# Fitting a helical minibinder to a single-stranded DNA-binding protein

The chemical problem at this site is that greasy and charged groups lie side by side. The target, a single-stranded DNA-binding protein from Eubacterium ventriosum, offers strands that mix valines with arginines, next to a helical stretch that mixes phenylalanines with glutamates. A binder has to cover nonpolar surface without leaving polar groups stranded away from water.

Target sequence: MNVVNLAGNPTADPVESTYTYKDKDGNEKNGRRASFVLAVSVSNGRRYEEATFVRCVAFNNNAKIVIDRVKCGKKIIVQGHLKSGSFERDGVKQYTLDLIVDCIEFCEKVTEEKKNTEFVEMSENAQNEFFNLPEPGENDLPMPY

Starting binder, 63 residues: SRRARFRRMNALFQEGVRVRSRIYDALHYGDPDGELPAMRAELAELKARYNEAFREFKAHPND

Computed backbone of the complex, before any changes:
Amino acid sequence: MNVVNLAGNPTADPVESTYTYKDKDGNEKNGRRASFVLAVSVSNGRRYEEATFVRCVAFNNNAKIVIDRVKCGKKIIVQGHLKSGSFERDGVKQYTLDLIVDCIEFCEKVTEEKKNTEFVEMSENAQNEFFNLPEPGENDLPMPY
Amino acid sequence: SRRARFRRMNALFQEGVRVRSRIYDALHYGDPDGELPAMRAELAELKARYNEAFREFKAHPND
């Protein structure tokens, strides 16, 4: 069983990409991908010093929903499943986990722009720590163990 | 003002997160146009500007 449910706030508006692939008959097809980072608080109902950041990726119909309705700072509930990824830089293998979006519940009205889309549910210290993590493929990334 | 410093810091954070997401996408799904070096440079610049904004925000806690 591989099911994850998270309630949290997108840290920025999603990014969209398209990709191409060939089907069995050799026909070129286009797909949609959307990605965003979800900030999940450690405790309920309060702003806290810690947050967990989860990279979320959506495909095709779910990507459309994400691009149309997911907004920075608007709390959502994401149901999905984990998919491992890896890449290699300078002979060092890096492991990642993505949450592949299966379903989203929208907790807040998409109202008059103003609900202050600033990311206020996470402490500025946690935000700073997350942002200063080494980018993927940097030489000094720590091993998981 | 403190609110203005927070907004600047937060805007840089949001843009940086978006650039980092594009980097992750390129590493996992491919970079056919060779954009990865430019995206890494952009993220490095955003990190520098963000860290400056973060220091300014922390230096004026009651302003």

All structures and binding effects here are computed rather than measured, so they may be mistaken. Each variant is compared with the template, meaning the best design so far, and its replacements carry forward only if it improves on that template. Residues belong to the binder unless marked as the target's.

## F13V and R40M

With F13V and R40M, predicted affinity declines steeply from the template. On helix 1, F13 originally nestles among target T11, M122, Q127, F130 and F131, while R40 on helix 2 pairs with target E135. The variant cannot be placed reliably, so lost packing and a lost salt bridge are only plausible causes.

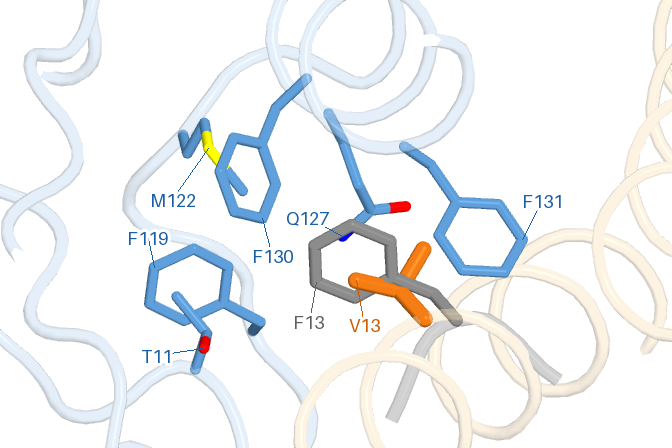
F13V overlaid on the template's pose, with the old side chain gray, the new one orange, and target residues including M122, F130 and F131 blue. These views use one predicted model apiece and draw its polar contacts as dashes; the description keeps to bonds found in a majority of the models.

## S21L, H28Q and Y50W

Following S21L, H28Q and Y50W, the complex shows improved predicted binding. On helix 1, S21 meets only target V15, whereas leucine also reaches target S35, F36, V37 and R55, probably filling space over the strands. Q28 trades hydrogen bonds with target T96 and D98 for one with target R55. On helix 2, W50 bonds to target Q127 in place of the target N128 backbone. The credit cannot be divided, and all three enter the template.

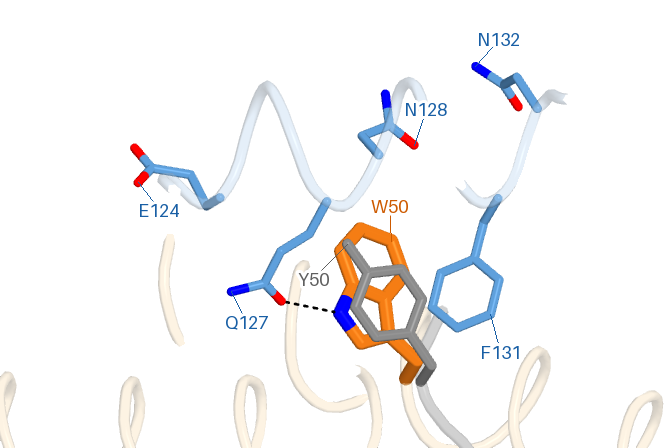
Y50W beside target Q127, N128 and F131.

## F13L and Q28R

Compared with the template, the binder carrying F13L and Q28R shows a predicted loss of affinity. L13 keeps most of the ring's neighbors but loses target T11. R28 gains a salt bridge to target D98 while approaching the positive target R55, so repulsion may offset the attraction.

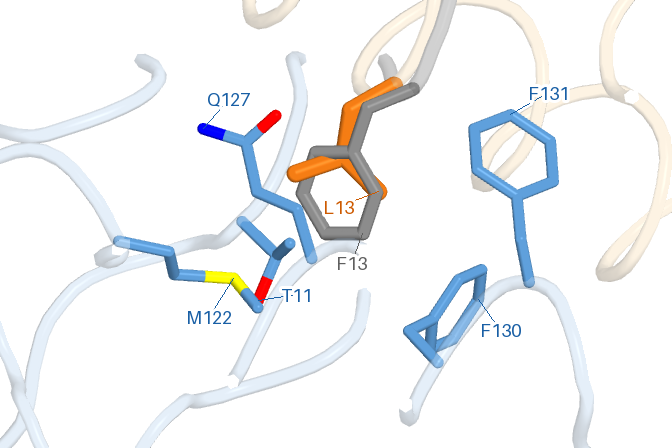
F13L among target T11, M122, F130 and F131.

## R3S, L21F and Y24H

Predicted affinity with R3S, L21F and Y24H falls far below the template's. In the template, R3 pairs with target E121, and Y24 rests against target R55 and P136. Phenylalanine may be too bulky for the space L21 fills, but there is no dependable structure to check.

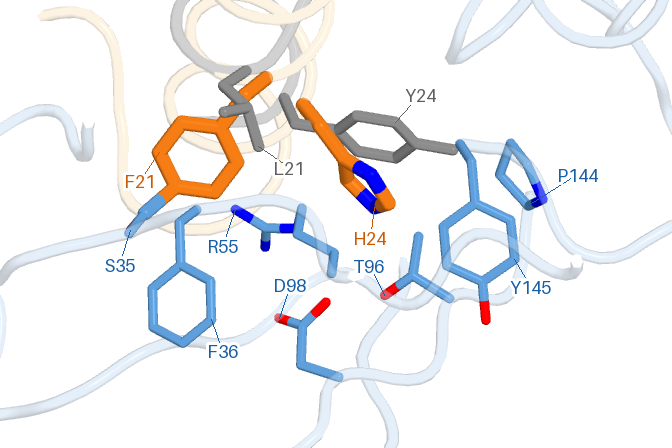
L21F and Y24H near target S35, F36, R55 and T96.

## F6N and F13V

After F6N and F13V, modelled binding is impaired. Early in helix 1, N6 swaps packing against target E121 for a hydrogen bond. V13 retains target Q127 and F131 but loses target T11, M122 and F130, suggesting that valine is too short to span this patch.

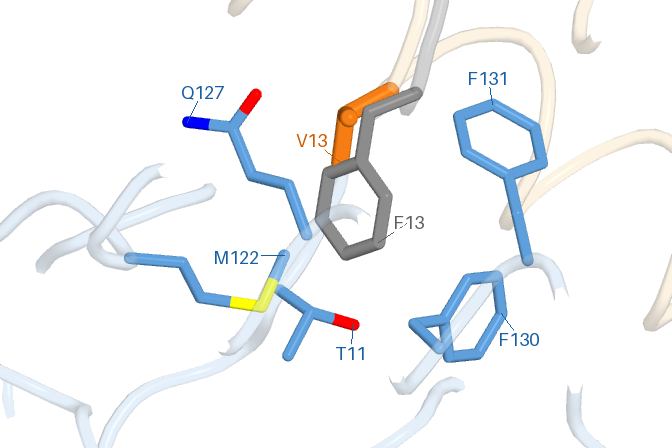
F13V with target T11, M122, Q127, F130 and F131.

## D25Y and L43K

Against the template, the binder with D25Y and L43K shows a large predicted loss of affinity. D25 on helix 1 hydrogen-bonds to target S17 and pairs with target R33, while L43 on helix 2 only grazes the target. Removing the carboxylate is a reasonable suspect, although the variant's placement is uncertain.

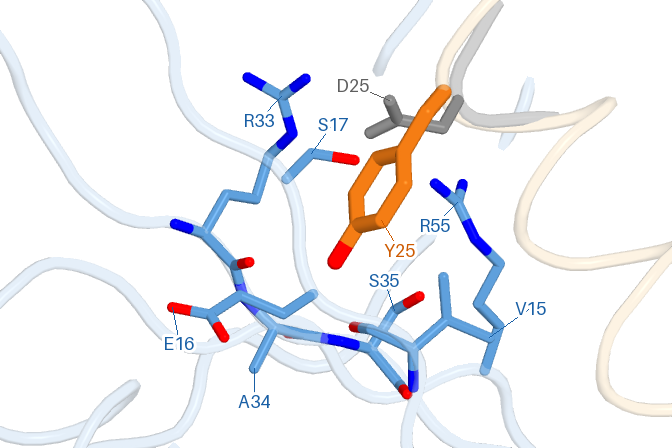
D25Y overlaid on the template's pose, near target S17, R33 and R55.

## F6M and Y29N

F6M and Y29N bring no real departure from the template's predicted affinity. F6 gives up its packing against target E121, and Y29 its packing against target R33, while Q28 gains a hydrogen bond to target T96. Neither ring appears essential, but the template stays as it is.

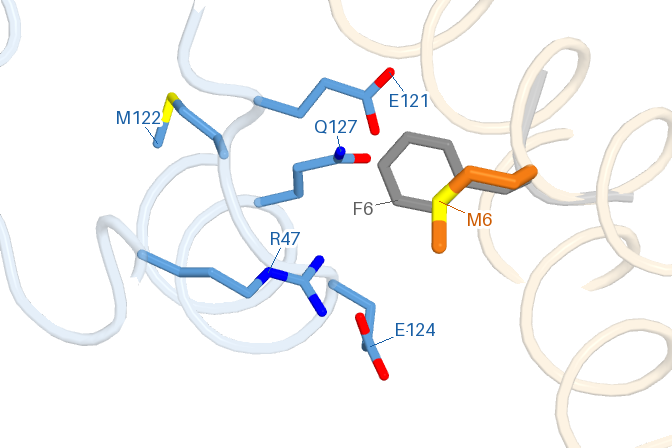
F6M near target R47, E121 and E124.

## R3P, M9E and F13Y

Following R3P, M9E and F13Y, the complex is predicted to bind less well. P3 loses the salt bridge to target E121, and E9 puts a negative charge beside target E124, where methionine packs in the template. Y13 loses target T11 and M122, perhaps because its hydroxyl fits poorly there.

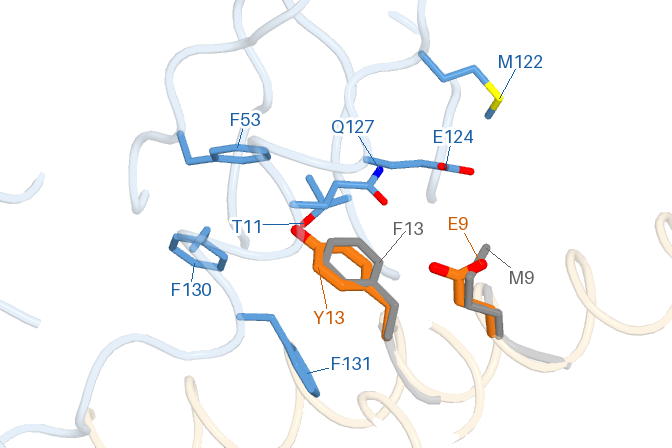
F13Y and M9E with target M122, E124, F130 and F131.

## N10L, R18Y and Y24F

Relative to the template, the binder carrying N10L, R18Y and Y24F loses much of its predicted affinity. All three sit on helix 1. L10 cannot hydrogen-bond to target Q127, and Y18 gives up arginine's bonds to the backbone of target D13 and P14. F24 keeps its neighbors and adds target F87, so the lost polar contacts seem the likelier cause.

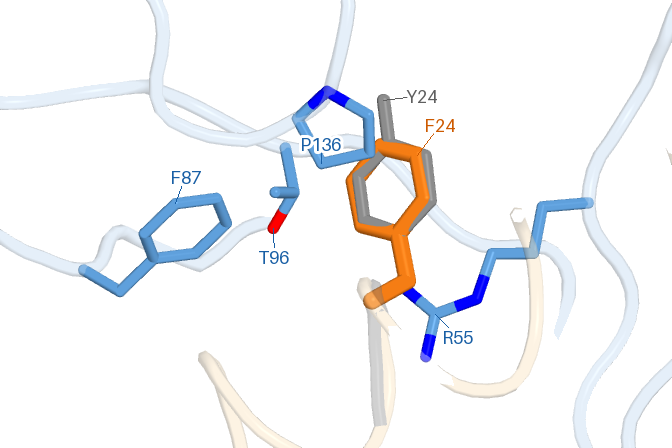
Y24F beside target R55, F87 and P136.

## R18L and K58Y

For R18L and K58Y, the prediction is a sharp decline in affinity. Leucine cannot reproduce R18's hydrogen bonds to the target loop, and tyrosine cannot form the salt bridge from K58, on helix 2, to target E124. Either could matter, since no trustworthy bound arrangement emerges.

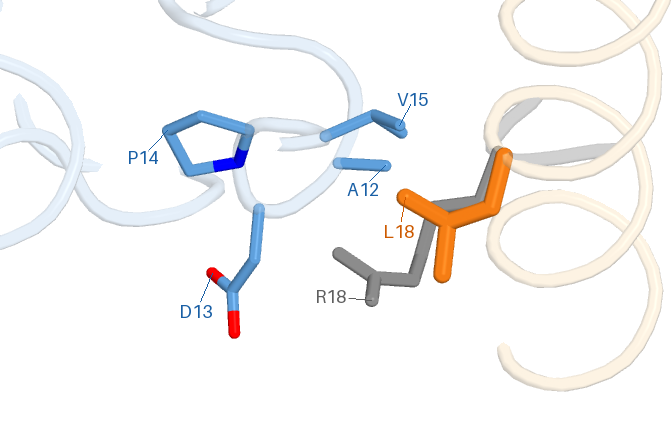
R18L beside target A12, D13, P14 and V15.

## R3Q, M9G and R18N

With R3Q, M9G and R18N, modelled binding is severely impaired. The template residues contact target E121, target E124 and the loop around target D13, respectively. Asparagine has less reach than arginine, and glycine tends to loosen helices, but without a reliable pose these explanations remain guesses.

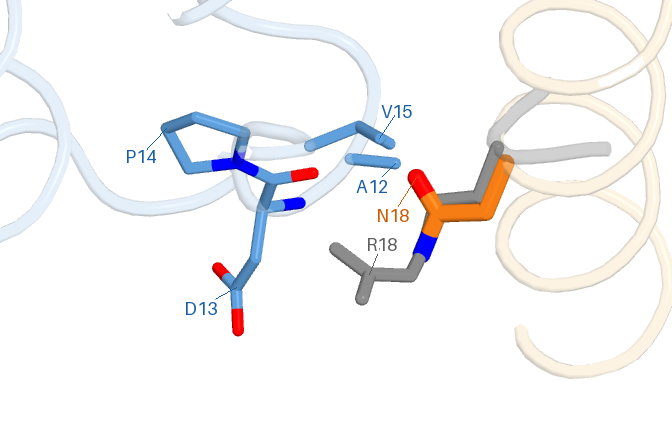
R18N beside target A12, D13, P14 and V15.

## L21N and K47H

Compared with the template, the binder carrying L21N and K47H shows a large loss of computed affinity. N21 hydrogen-bonds to target S35 and R55 but stops packing against target V15, F36 and V37. On helix 2, H47 keeps target F131 but loses the salt bridge to target E135. The new hydrogen bonds apparently cannot repay these losses.

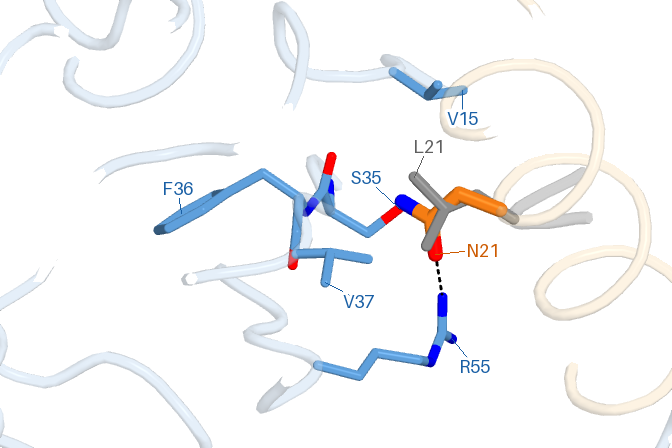
L21N among target V15, S35, V37 and R55.

## R20W and Y24M

R20W and Y24M improve on the template's predicted affinity. On helix 1, W20 gives up a hydrogen bond to the target P134 backbone, keeps target F130 and P136, and adds target V37 and R55. Its broad ring plausibly bridges the target's strands and helical stretch. M24 keeps tyrosine's neighbors, though its own contribution is not isolated. Both join the template.

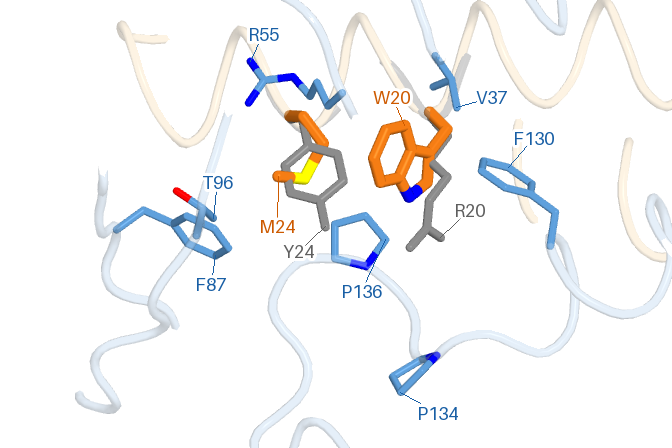
R20W and Y24M with target V37, R55, F130 and P136.

## L27M, R40F and K47L

Following L27M, R40F and K47L, the complex shows greatly impaired predicted binding. In the template, L27 on helix 1 lies against target F87 and P136, R40 bonds to the target P136 backbone, and K47 pairs with target E135. The variant has no convincing pose, but stripping both polar links from helix 2 may be costly.

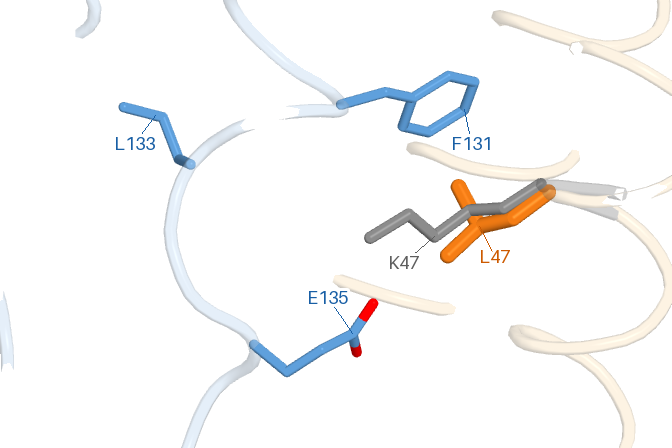
K47L overlaid on the template's pose, near target F131, L133 and E135.

## D25N and L43K

Against the template, the binder with D25N and L43K shows a loss of predicted affinity. Although similar in size to aspartate, N25 loses both the hydrogen bond to target S17 and the salt bridge to target R33. K43 remains peripheral. Charge at position 25 probably matters, with the caveat that L43K accompanies both D25N and D25Y.

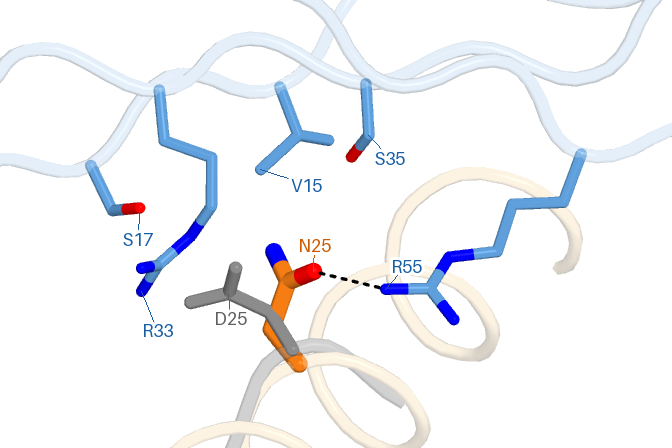
D25N near target S17, R33, S35 and R55.

## F6M, L21E and L27W

Computed affinity with F6M, L21E and L27W drops far below the template's. M6 makes only glancing contact, E21 keeps leucine's neighbors while adding polar bonds to target S35 and R55, and W27 extends to target R89 and G137. These contacts do not explain the drop. One possibility is the cost of pulling a glutamate out of water.

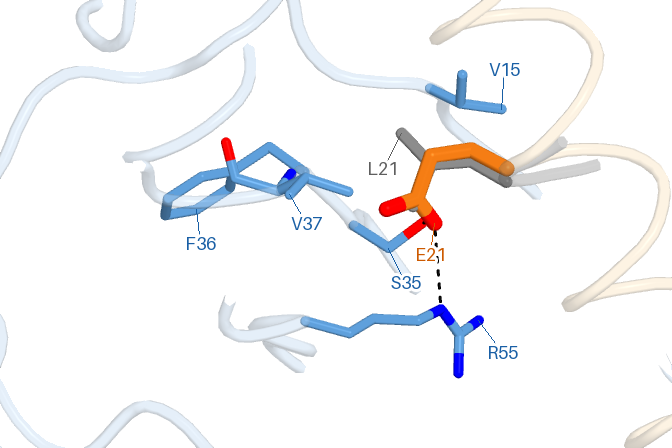
L21E among target V15, S35, V37 and R55.

## N10T and L27E

After N10T and L27E, the complex shows improved modelled binding. T10 preserves the hydrogen bond to target Q127. E27 loses target P136 but still lies against target F87 and gains a salt bridge to target R89. Glutamate seems to suit both neighbors, offering methylenes to the ring and charge to the arginine, though T10 may also contribute. Both enter the template.

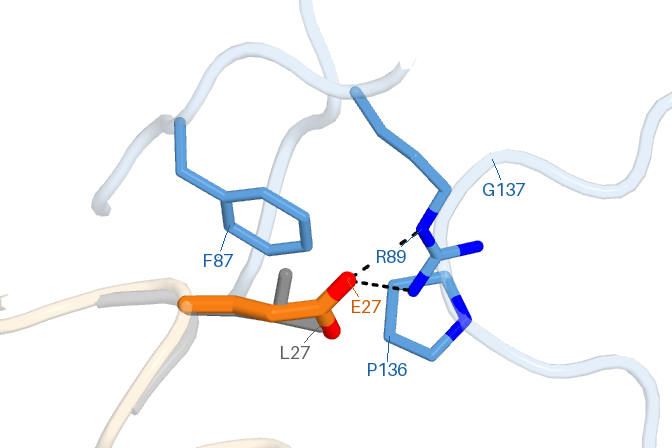
L27E beside target F87, R89 and P136.

## F6T and E27P

In comparison to the template, the binder carrying F6T and E27P shows a large predicted loss of affinity. T6 no longer packs against target E121 and S123. P27 keeps target F87 but loses target R89, and may distort helix 1. That would fit the loss of hydrogen bonds from T10, D25 and Q28.

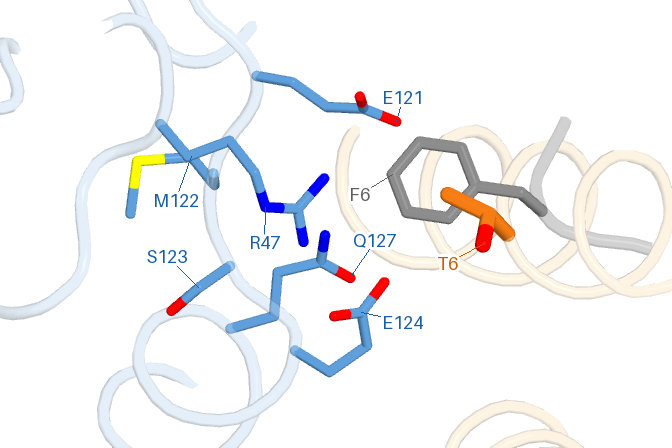
F6T near target E121, S123 and E124.

## The resulting design

The best design overall carries N10T, R20W, S21L, Y24M, L27E, H28Q and Y50W. Its interface is modelled with confidence, and its predicted binding is far better than the starting binder's.

Final sequence: SRRARFRRMTALFQEGVRVWLRIMDAEQYGDPDGELPAMRAELAELKARWNEAFREFKAHPND

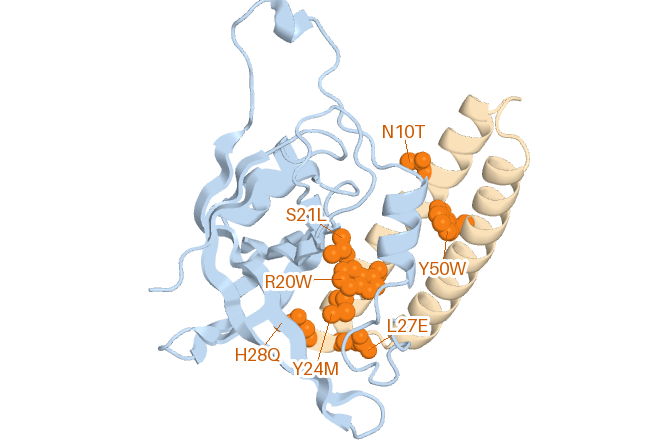
The final complex, with the target pale blue, the binder pale orange, and side chains that differ from the start as orange spheres.

## What this target wants

The predictions favor a nonpolar core on helix 1: phenylalanine at 13 against target F130 and F131, tryptophan at 20 reaching target V37, and leucine at 21 over the strands. M24 and, from helix 2, W50 extend that surface.

Around the core, they favor matched polar groups: a hydrogen-bonding residue at 10 for target Q127, acids at 25 and 27 for target R33 and R89, and neutral glutamine at 28 between target R55 and D98. R18 also looks worth keeping, although its backbone hydrogen bonds are absent from the final model. Positions 6 and 29 seem to allow some change.

The predictions disfavor replacing F13, putting polar or aromatic residues at 21, removing the charge at 25, placing an acid beside target E124, and introducing proline into helix 1. Because every variant combines replacements, each of these preferences is an inference.